The target is a DUF3298 domain-containing protein from Exiguobacterium, or possibly one domain of it: MDQAGGFISIGMAYPSHYPLPELAQNVCAELLSSGGEIINVTYSQDKAGTSWTTTIGTDFAQVGHYGSIHLRSNYFGDVDMTMTVSLQEMDTYVGILIDIKWNDIVSHPASRPVFTQKIERLLVDVYRHMPFSYALAGHELELDWAPDAFPTSADWLDAFPLFMVPSPQGVMVTYGSISIDGMTPQTNMKRSIPLYA

The starting design is a 91-residue minibinder: MKKLTKAELKKLKRSIEKLERFFDFVANVPVDSGYVGKEKLVKILAILFAPFLKLFSEEDVKDIKDEETYEKYLKLAERYEEWKKKQEEEQ

Backbone model:
Amino acid sequence: MDQAGGFISIGMAYPSHYPLPELAQNVCAELLSSGGEIINVTYSQDKAGTSWTTTIGTDFAQVGHYGSIHLRSNYFGDVDMTMTVSLQEMDTYVGILIDIKWNDIVSHPASRPVFTQKIERLLVDVYRHMPFSYALAGHELELDWAPDAFPTSADWLDAFPLFMVPSPQGVMVTYGSISIDGMTPQTNMKRSIPLYA
Amino acid sequence: MKKLTKAELKKLKRSIEKLERFFDFVANVPVDSGYVGKEKLVKILAILFAPFLKLFSEEDVKDIKDEETYEKYLKLAERYEEWKKKQEEEQ
């Protein structure tokens, strides 16, 4: 990685028995929907992490444990960006985390204003097929909470540039006071997104 | 003695690396970049660090068997305390 910026992280958390291969397939299909390719997939054959394999294939049914999918995609901007899609396996929940270099976003000013909108669209599209328990996006974020344990205080939610949970009509998105890129002005707010025809 | 699963150890390593990168970013945020809310980065860093410290309490940390991860944790905790002291002096 380069010296500055780190990663923008986009995460989705699910109950522990959710089918990770299907989730990986859906997320990667969305990311590659406008072009790109999978560079490689790395995973462990066992839960102990002692037998690692790297493939170029896209058969996610064969991805064992702790999968890491390295891909190139133009989903978030007018240029290809490399990304890592990590399959998360915790004791009581599973999830998926997408990491994108912050510097790739801010180096392309035309991408900055639409980046949050495209993340929101990705999360909505994934939710329609694979409803998550919560999703978040922001600088160097991690999936630290089980689906039923996420903190909901206003101060806590303000720290997340984007946070999304299920609602009766679809999803509810909360925007924090700093945007995902940190440069586009953003006001703390909450918005309902209906998911019907 | 709590023994970390492979998944928990992997998450701890990722969390340490993420916090180190975020520290480096906060310390070096480009003045000319147009980054908004630099003072809010202090709040965000504290919010991210507090759950990490609670997740890996003093009792949990002393039982870590992975020396590389343990040393990185100690260095990160030291950096955080120095940074907090700096912020208080700039008040």

The binder's first helix lies along a largely acidic surface, where its lysines and arginines meet target Asp99, Glu140, Glu142 and Asp144. The start of that helix rests near target Tyr66 and Met90, while the following loop and second helix reach a more hydrophobic patch around target Ile178 and Met183. All structures and binding effects here are inferred by computation, not observed in experiments.

Each trial makes one or more substitutions in the working design, meaning the best binder so far, and is judged against it.

## Trial 1: Positions 11, 14 and 18

Is the variant with p.Lys11Asp, p.Arg14Tyr and p.Lys18Ser an improvement over the starting design?

Result: No, it is predicted to be a large step backward, and the starting design stays. Binder Lys11 originally forms a salt bridge with target Asp144, Arg14 with target Asp99 and Glu142, and Lys18 with target Asp99. The variant cannot be placed reliably on the target, so its contacts are unknown. Removing positive charges and adding a negative one probably suits this acidic surface poorly, though no single substitution can be blamed.

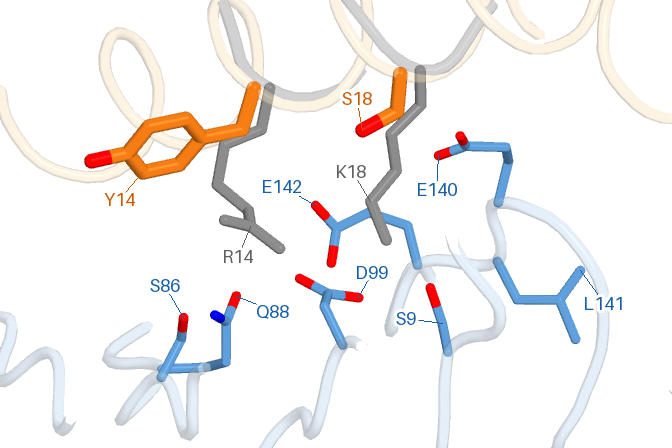
p.Lys18Ser and p.Arg14Tyr are laid onto the earlier pose, with old side chains gray, new ones orange, and target residues including Ser9, Asp99 and Glu142 blue. These views use one predicted model apiece and draw its polar contacts as dashes; the text counts only contacts that most of the models share.

## Trial 2: Isoleucine at 36

In which direction does p.Val36Ile shift affinity for the target?

Result: Upward; predicted affinity rises, and Ile36 joins the working design. In the binder's loop, Val36 touches only target Met183. Isoleucine also reaches target Ile178, Thr184 and Pro185, and its backbone hydrogen-bonds to that of Met183. The extra carbon seems to fill this patch better, outweighing small contact losses elsewhere.

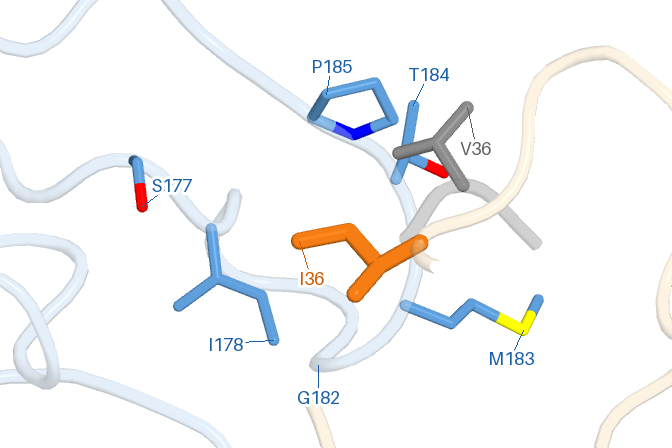
p.Val36Ile is shown with target Ile178, Met183, Thr184 and Pro185.

## Trial 3: Leucine at 21

What verdict would you give p.Arg21Leu?

Result: Strongly unfavourable; modelled binding falls sharply, so Arg21 stays. This first-helix arginine lies against target Phe7 and Glu140 and forms a salt bridge with the latter. Leucine still touches Glu140 but loses both the charge pairing and the contact with Phe7. Leaving a carboxylate beside a nonpolar group is a plausible source of the penalty.

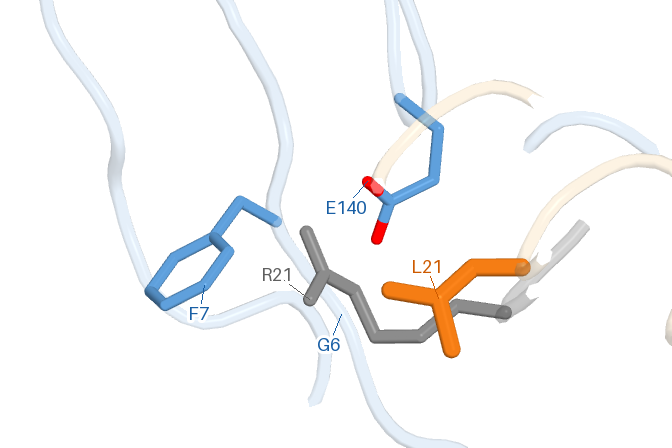
p.Arg21Leu appears beside target Gly6, Phe7 and Glu140.

## Trial 4: Leucine at 25

What is the expected binding outcome of p.Phe25Leu?

Result: Much improved binding is expected, and Leu25 is carried forward. Late in the binder's first helix, Phe25 contacts target Trp102, His139, Gly182 and Met183; leucine keeps only His139 and Met183. Elsewhere, binder Ser15 gains a hydrogen bond to target Asp144, while binder Ile36 and Lys40 lose some contacts. The smaller side chain may let the helix settle better, but the contacts alone do not explain so large a gain.

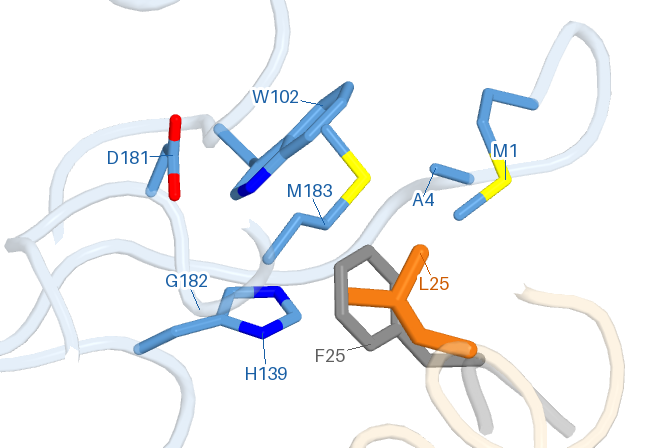
p.Phe25Leu is drawn with target Trp102, His139, Gly182 and Met183.

## Trial 5: Tyrosine at 29

Does p.Val29Tyr weaken the interaction between binder and target?

Result: No, the predicted interaction is essentially unaffected, and the working design keeps Val29. This loop valine has no stable contact with the target. Tyrosine leans on target Met183 and hydrogen-bonds to its backbone, but binder Ile36 loses its packing against that same methionine. The gain and loss may cancel.

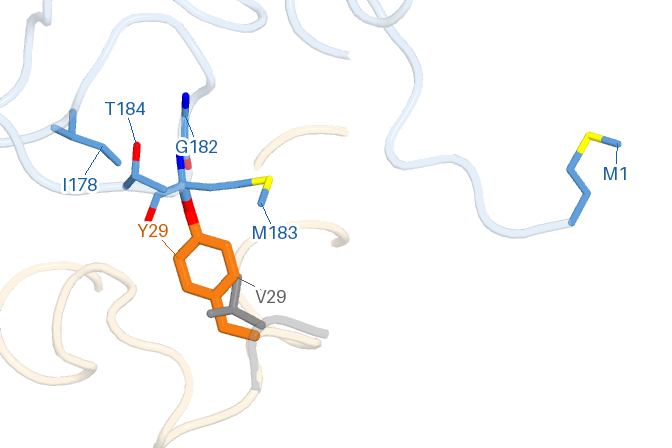
p.Val29Tyr is shown near target Gly182, Met183 and Thr184.

## Trial 6: Methionine at 21

Is the p.Arg21Met variant an improvement over the working design?

Result: No, it is a major step backward in computed binding, and it is dropped. Binder Arg21 pairs with target Glu140, whereas the methionine variant yields no trustworthy bound structure. Methionine is long and flexible but uncharged, which suggests that reach alone cannot replace arginine here.

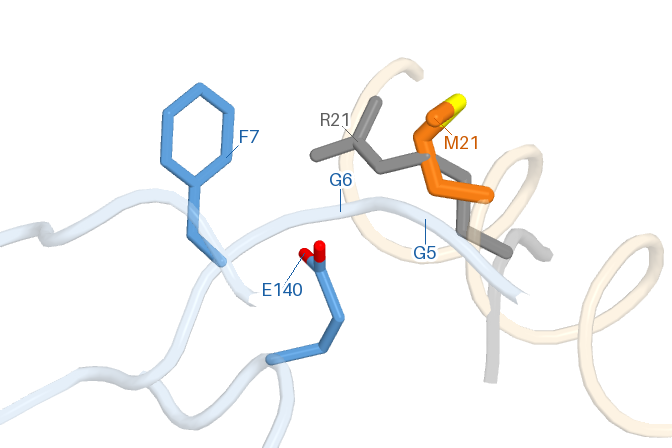
p.Arg21Met appears with target Gly5, Gly6, Phe7 and Glu140.

## Trial 7: Leucine at 7

Which way does p.Ala7Leu move affinity?

Result: Downward; predicted affinity drops steeply, and Ala7 stays. Near the start of the first helix, this alanine sits against target Tyr66 and Glu89. Leucine keeps Tyr66 and trades Glu89 for target Lys47, Ala48, Gly49 and Trp52. Meanwhile, binder Glu8 loses its contact with target Met90 and its hydrogen bond to the backbone of target Asp91. The added bulk may push the helix end out of position, even as it creates new contacts.

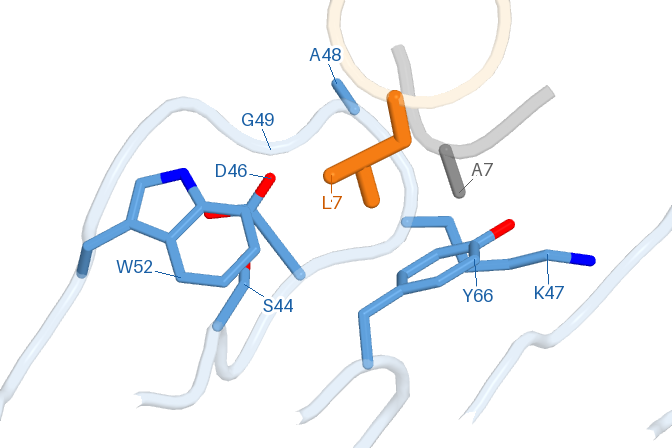
p.Ala7Leu is drawn among target Lys47, Ala48, Gly49, Trp52 and Tyr66.

## Trial 8: Positions 10, 29 and 51

What is the verdict on p.Lys10Val, p.Val29Tyr and p.Pro51Ala together?

Result: Favourable; modelled binding goes up, and all three enter the working design. Binder Lys10 rests on target Tyr66, which valine only grazes. Neither residue at binder position 29 makes a lasting target contact this time. In the second helix, Pro51 touches target Asp144 and Trp145, and alanine keeps Trp145.

Salt bridges also appear from binder Lys11 to target Glu142 and from binder Arg14 to target Asp99. Replacing proline could make the helix more regular, but this trial cannot assign credit to any one substitution.

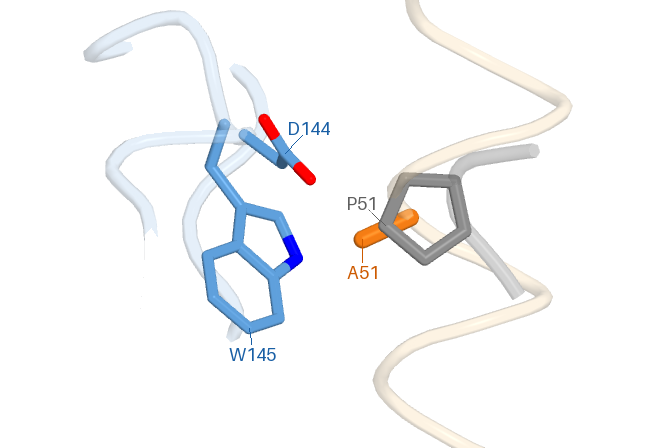
p.Pro51Ala is shown beside target Asp144 and Trp145.

## Trial 9: Asparagine at 21

What outcome should we expect from p.Arg21Asn?

Result: Diminished binding is predicted, so Arg21 remains. Asparagine touches and hydrogen-bonds to target Glu140, but lacks arginine's salt bridge and its contact with target Phe7. The loss is milder than leucine or methionine caused in earlier designs, perhaps because a polar partner partly satisfies the carboxylate.

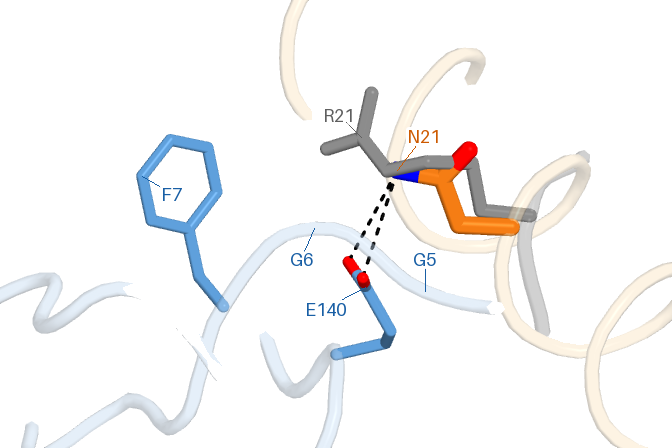
p.Arg21Asn appears near target Phe7 and Glu140.

## Trial 10: Isoleucine at 55

Does p.Leu55Ile weaken the interaction?

Result: No, computed binding is about the same, and Leu55 is retained. This second-helix leucine lies against target Met90 and Asp144. Isoleucine keeps Asp144 and exchanges Met90 for target Tyr93. The two isomers appear to offer comparable packing.

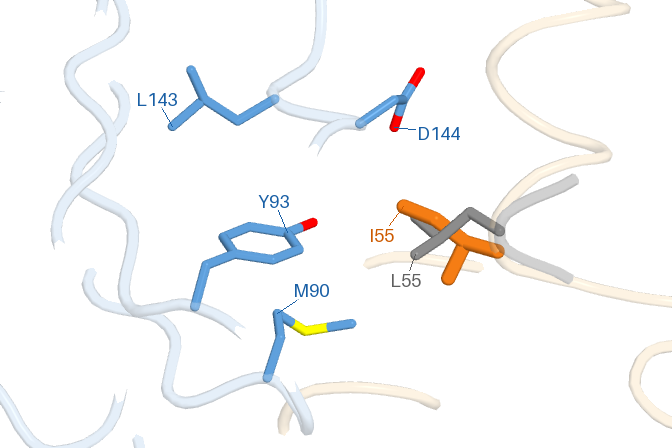
p.Leu55Ile is drawn with target Met90, Tyr93, Leu143 and Asp144.

## Trial 11: Threonine at 56

Does p.Phe56Thr improve on the working design?

Result: No, predicted binding is far worse, and Phe56 stays. From the loop after the second helix, its ring presses against target Met90. Threonine makes no persistent target contact, and binder Ala7 also loses touch with target Glu89. Aromatic rings pair well with methionine, and a short polar side chain probably cannot cover that surface.

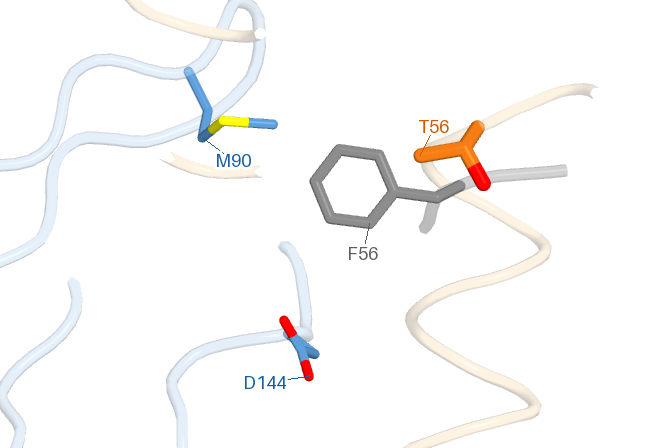
p.Phe56Thr is shown with target Met90 and Asp144.

## Trial 12: Alanine at 10

In which direction does p.Val10Ala shift affinity?

Result: Neither; affinity is predicted to hold level, and Val10 remains. Both valine and alanine merely brush target Tyr66, so there seems little to lose by trimming this first-helix side chain. Nearby, binder Arg14 gives up its salt bridge to target Asp99 and gains contact with target Gln88, without evident net cost.

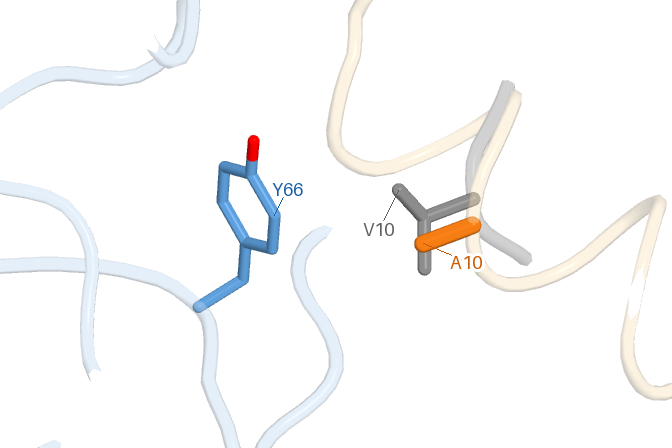
p.Val10Ala appears beside target Tyr66.

## Trial 13: Positions 10, 46 and 55

How would you judge p.Val10Lys, p.Ala46Gly and p.Leu55Ile in combination?

Result: Neutral; modelled binding is flat, and none is kept. Where binder Val10 grazes target Tyr66, lysine lightly touches both it and target Trp52. Binder position 46, in the second helix, has no consistent target contact as alanine or glycine. At position 55, isoleucine retains target Asp144 but loses target Met90. This fits the earlier tolerance at positions 10 and 55, although opposing effects could be hidden.

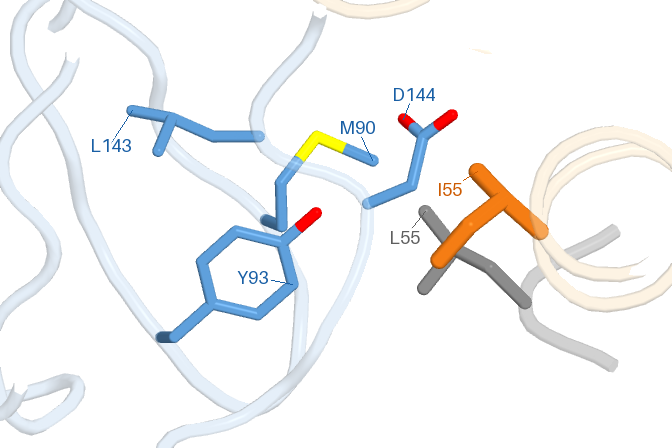
p.Leu55Ile is shown among target Met90, Tyr93, Leu143 and Asp144.

## Trial 14: Valine at 11

What is the expected effect of p.Lys11Val?

Result: Binding is expected to be roughly unchanged, and Lys11 stays. This first-helix lysine forms salt bridges with target Glu142 and Asp144, hydrogen-bonds to the backbone of target Leu143, and lies along target Gln88 and Met90. Valine keeps only the packing against Gln88 and Met90. That packing may be what matters most here, or a new salt bridge from binder Lys43 to target Asp155 may compensate.

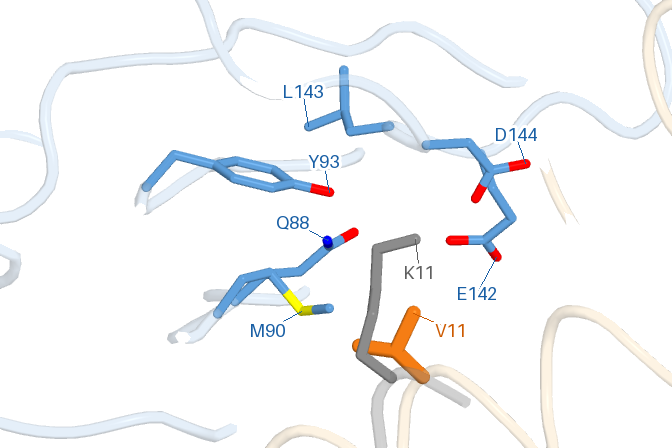
p.Lys11Val is drawn with target Gln88, Met90, Glu142 and Asp144.

## Trial 15: Asparagine at 14

Does p.Arg14Asn weaken the binder's hold on the target?

Result: No, the predicted interaction is essentially the same, and the working design keeps Arg14. This first-helix arginine forms salt bridges with target Asp99 and Glu142, while asparagine scarcely reaches Glu142. The contacts do not readily explain the tolerance, though salt bridges can contribute little once the cost of shedding water is paid.

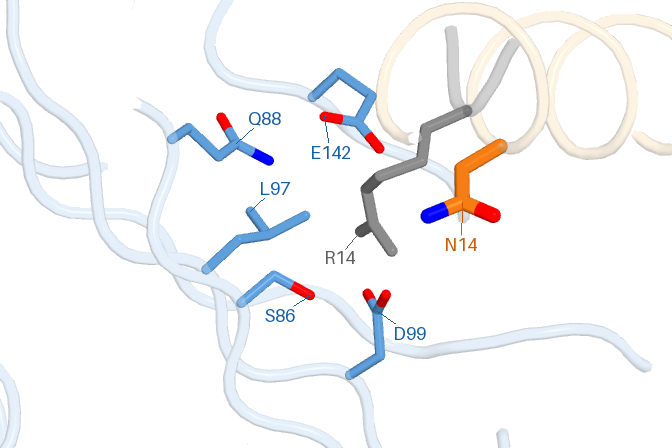
p.Arg14Asn appears with target Gln88, Asp99 and Glu142.

## The resulting design

The best design overall comes from trial 8 and is predicted to bind far better than the start. It carries p.Lys10Val, p.Phe25Leu, p.Val29Tyr, p.Val36Ile and p.Pro51Ala, and its interface is modelled with confidence.

Its sequence is: MKKLTKAELVKLKRSIEKLERFFDLVANYPVDSGYIGKEKLVKILAILFAAFLKLFSEEDVKDIKDEETYEKYLKLAERYEEWKKKQEEEQ

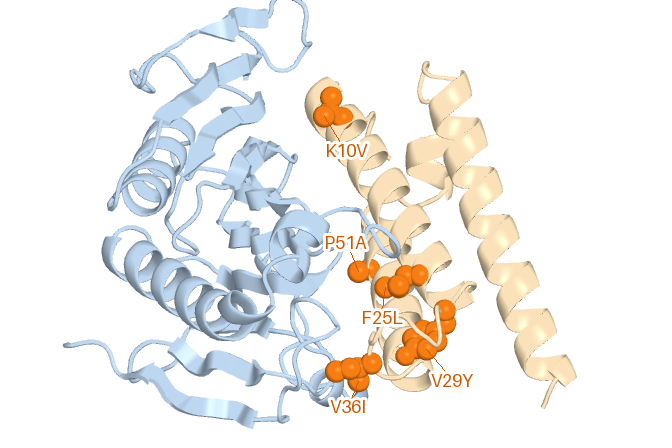
The whole final complex shows the target in pale blue and the binder in pale orange, with side chains that differ from the start as orange spheres.

## What this target wants

The predictions favour a positively charged helix facing the target's acidic strands. The clearest preference is for arginine at binder position 21, against target Glu140 and Phe7. Binder Lys18 pairs with target Asp99 and Glu142, but is never changed alone. Positions 11 and 14 can each lose their charge, to valine and asparagine respectively.

Around that helix, the predictions favour nonpolar side chains of the proper size: a small alanine at 7, leucine over phenylalanine at 25, isoleucine at 36 against target Met183, and phenylalanine at 56 against target Met90. Binder Tyr35 meets target Trp102 and His139, and binder Lys40, Leu41 and Ile44 cover target Ile178, though none of these is tested. Val10, Tyr29 and Ala51 are favoured as a set, with room for variation at 10, while position 55 accepts leucine or isoleucine.

The changes to avoid, according to these predictions, are an uncharged residue at 21, extra bulk at 7, a small polar residue at 56, and stripping the positive charges from 11, 14 and 18 together while introducing an acid.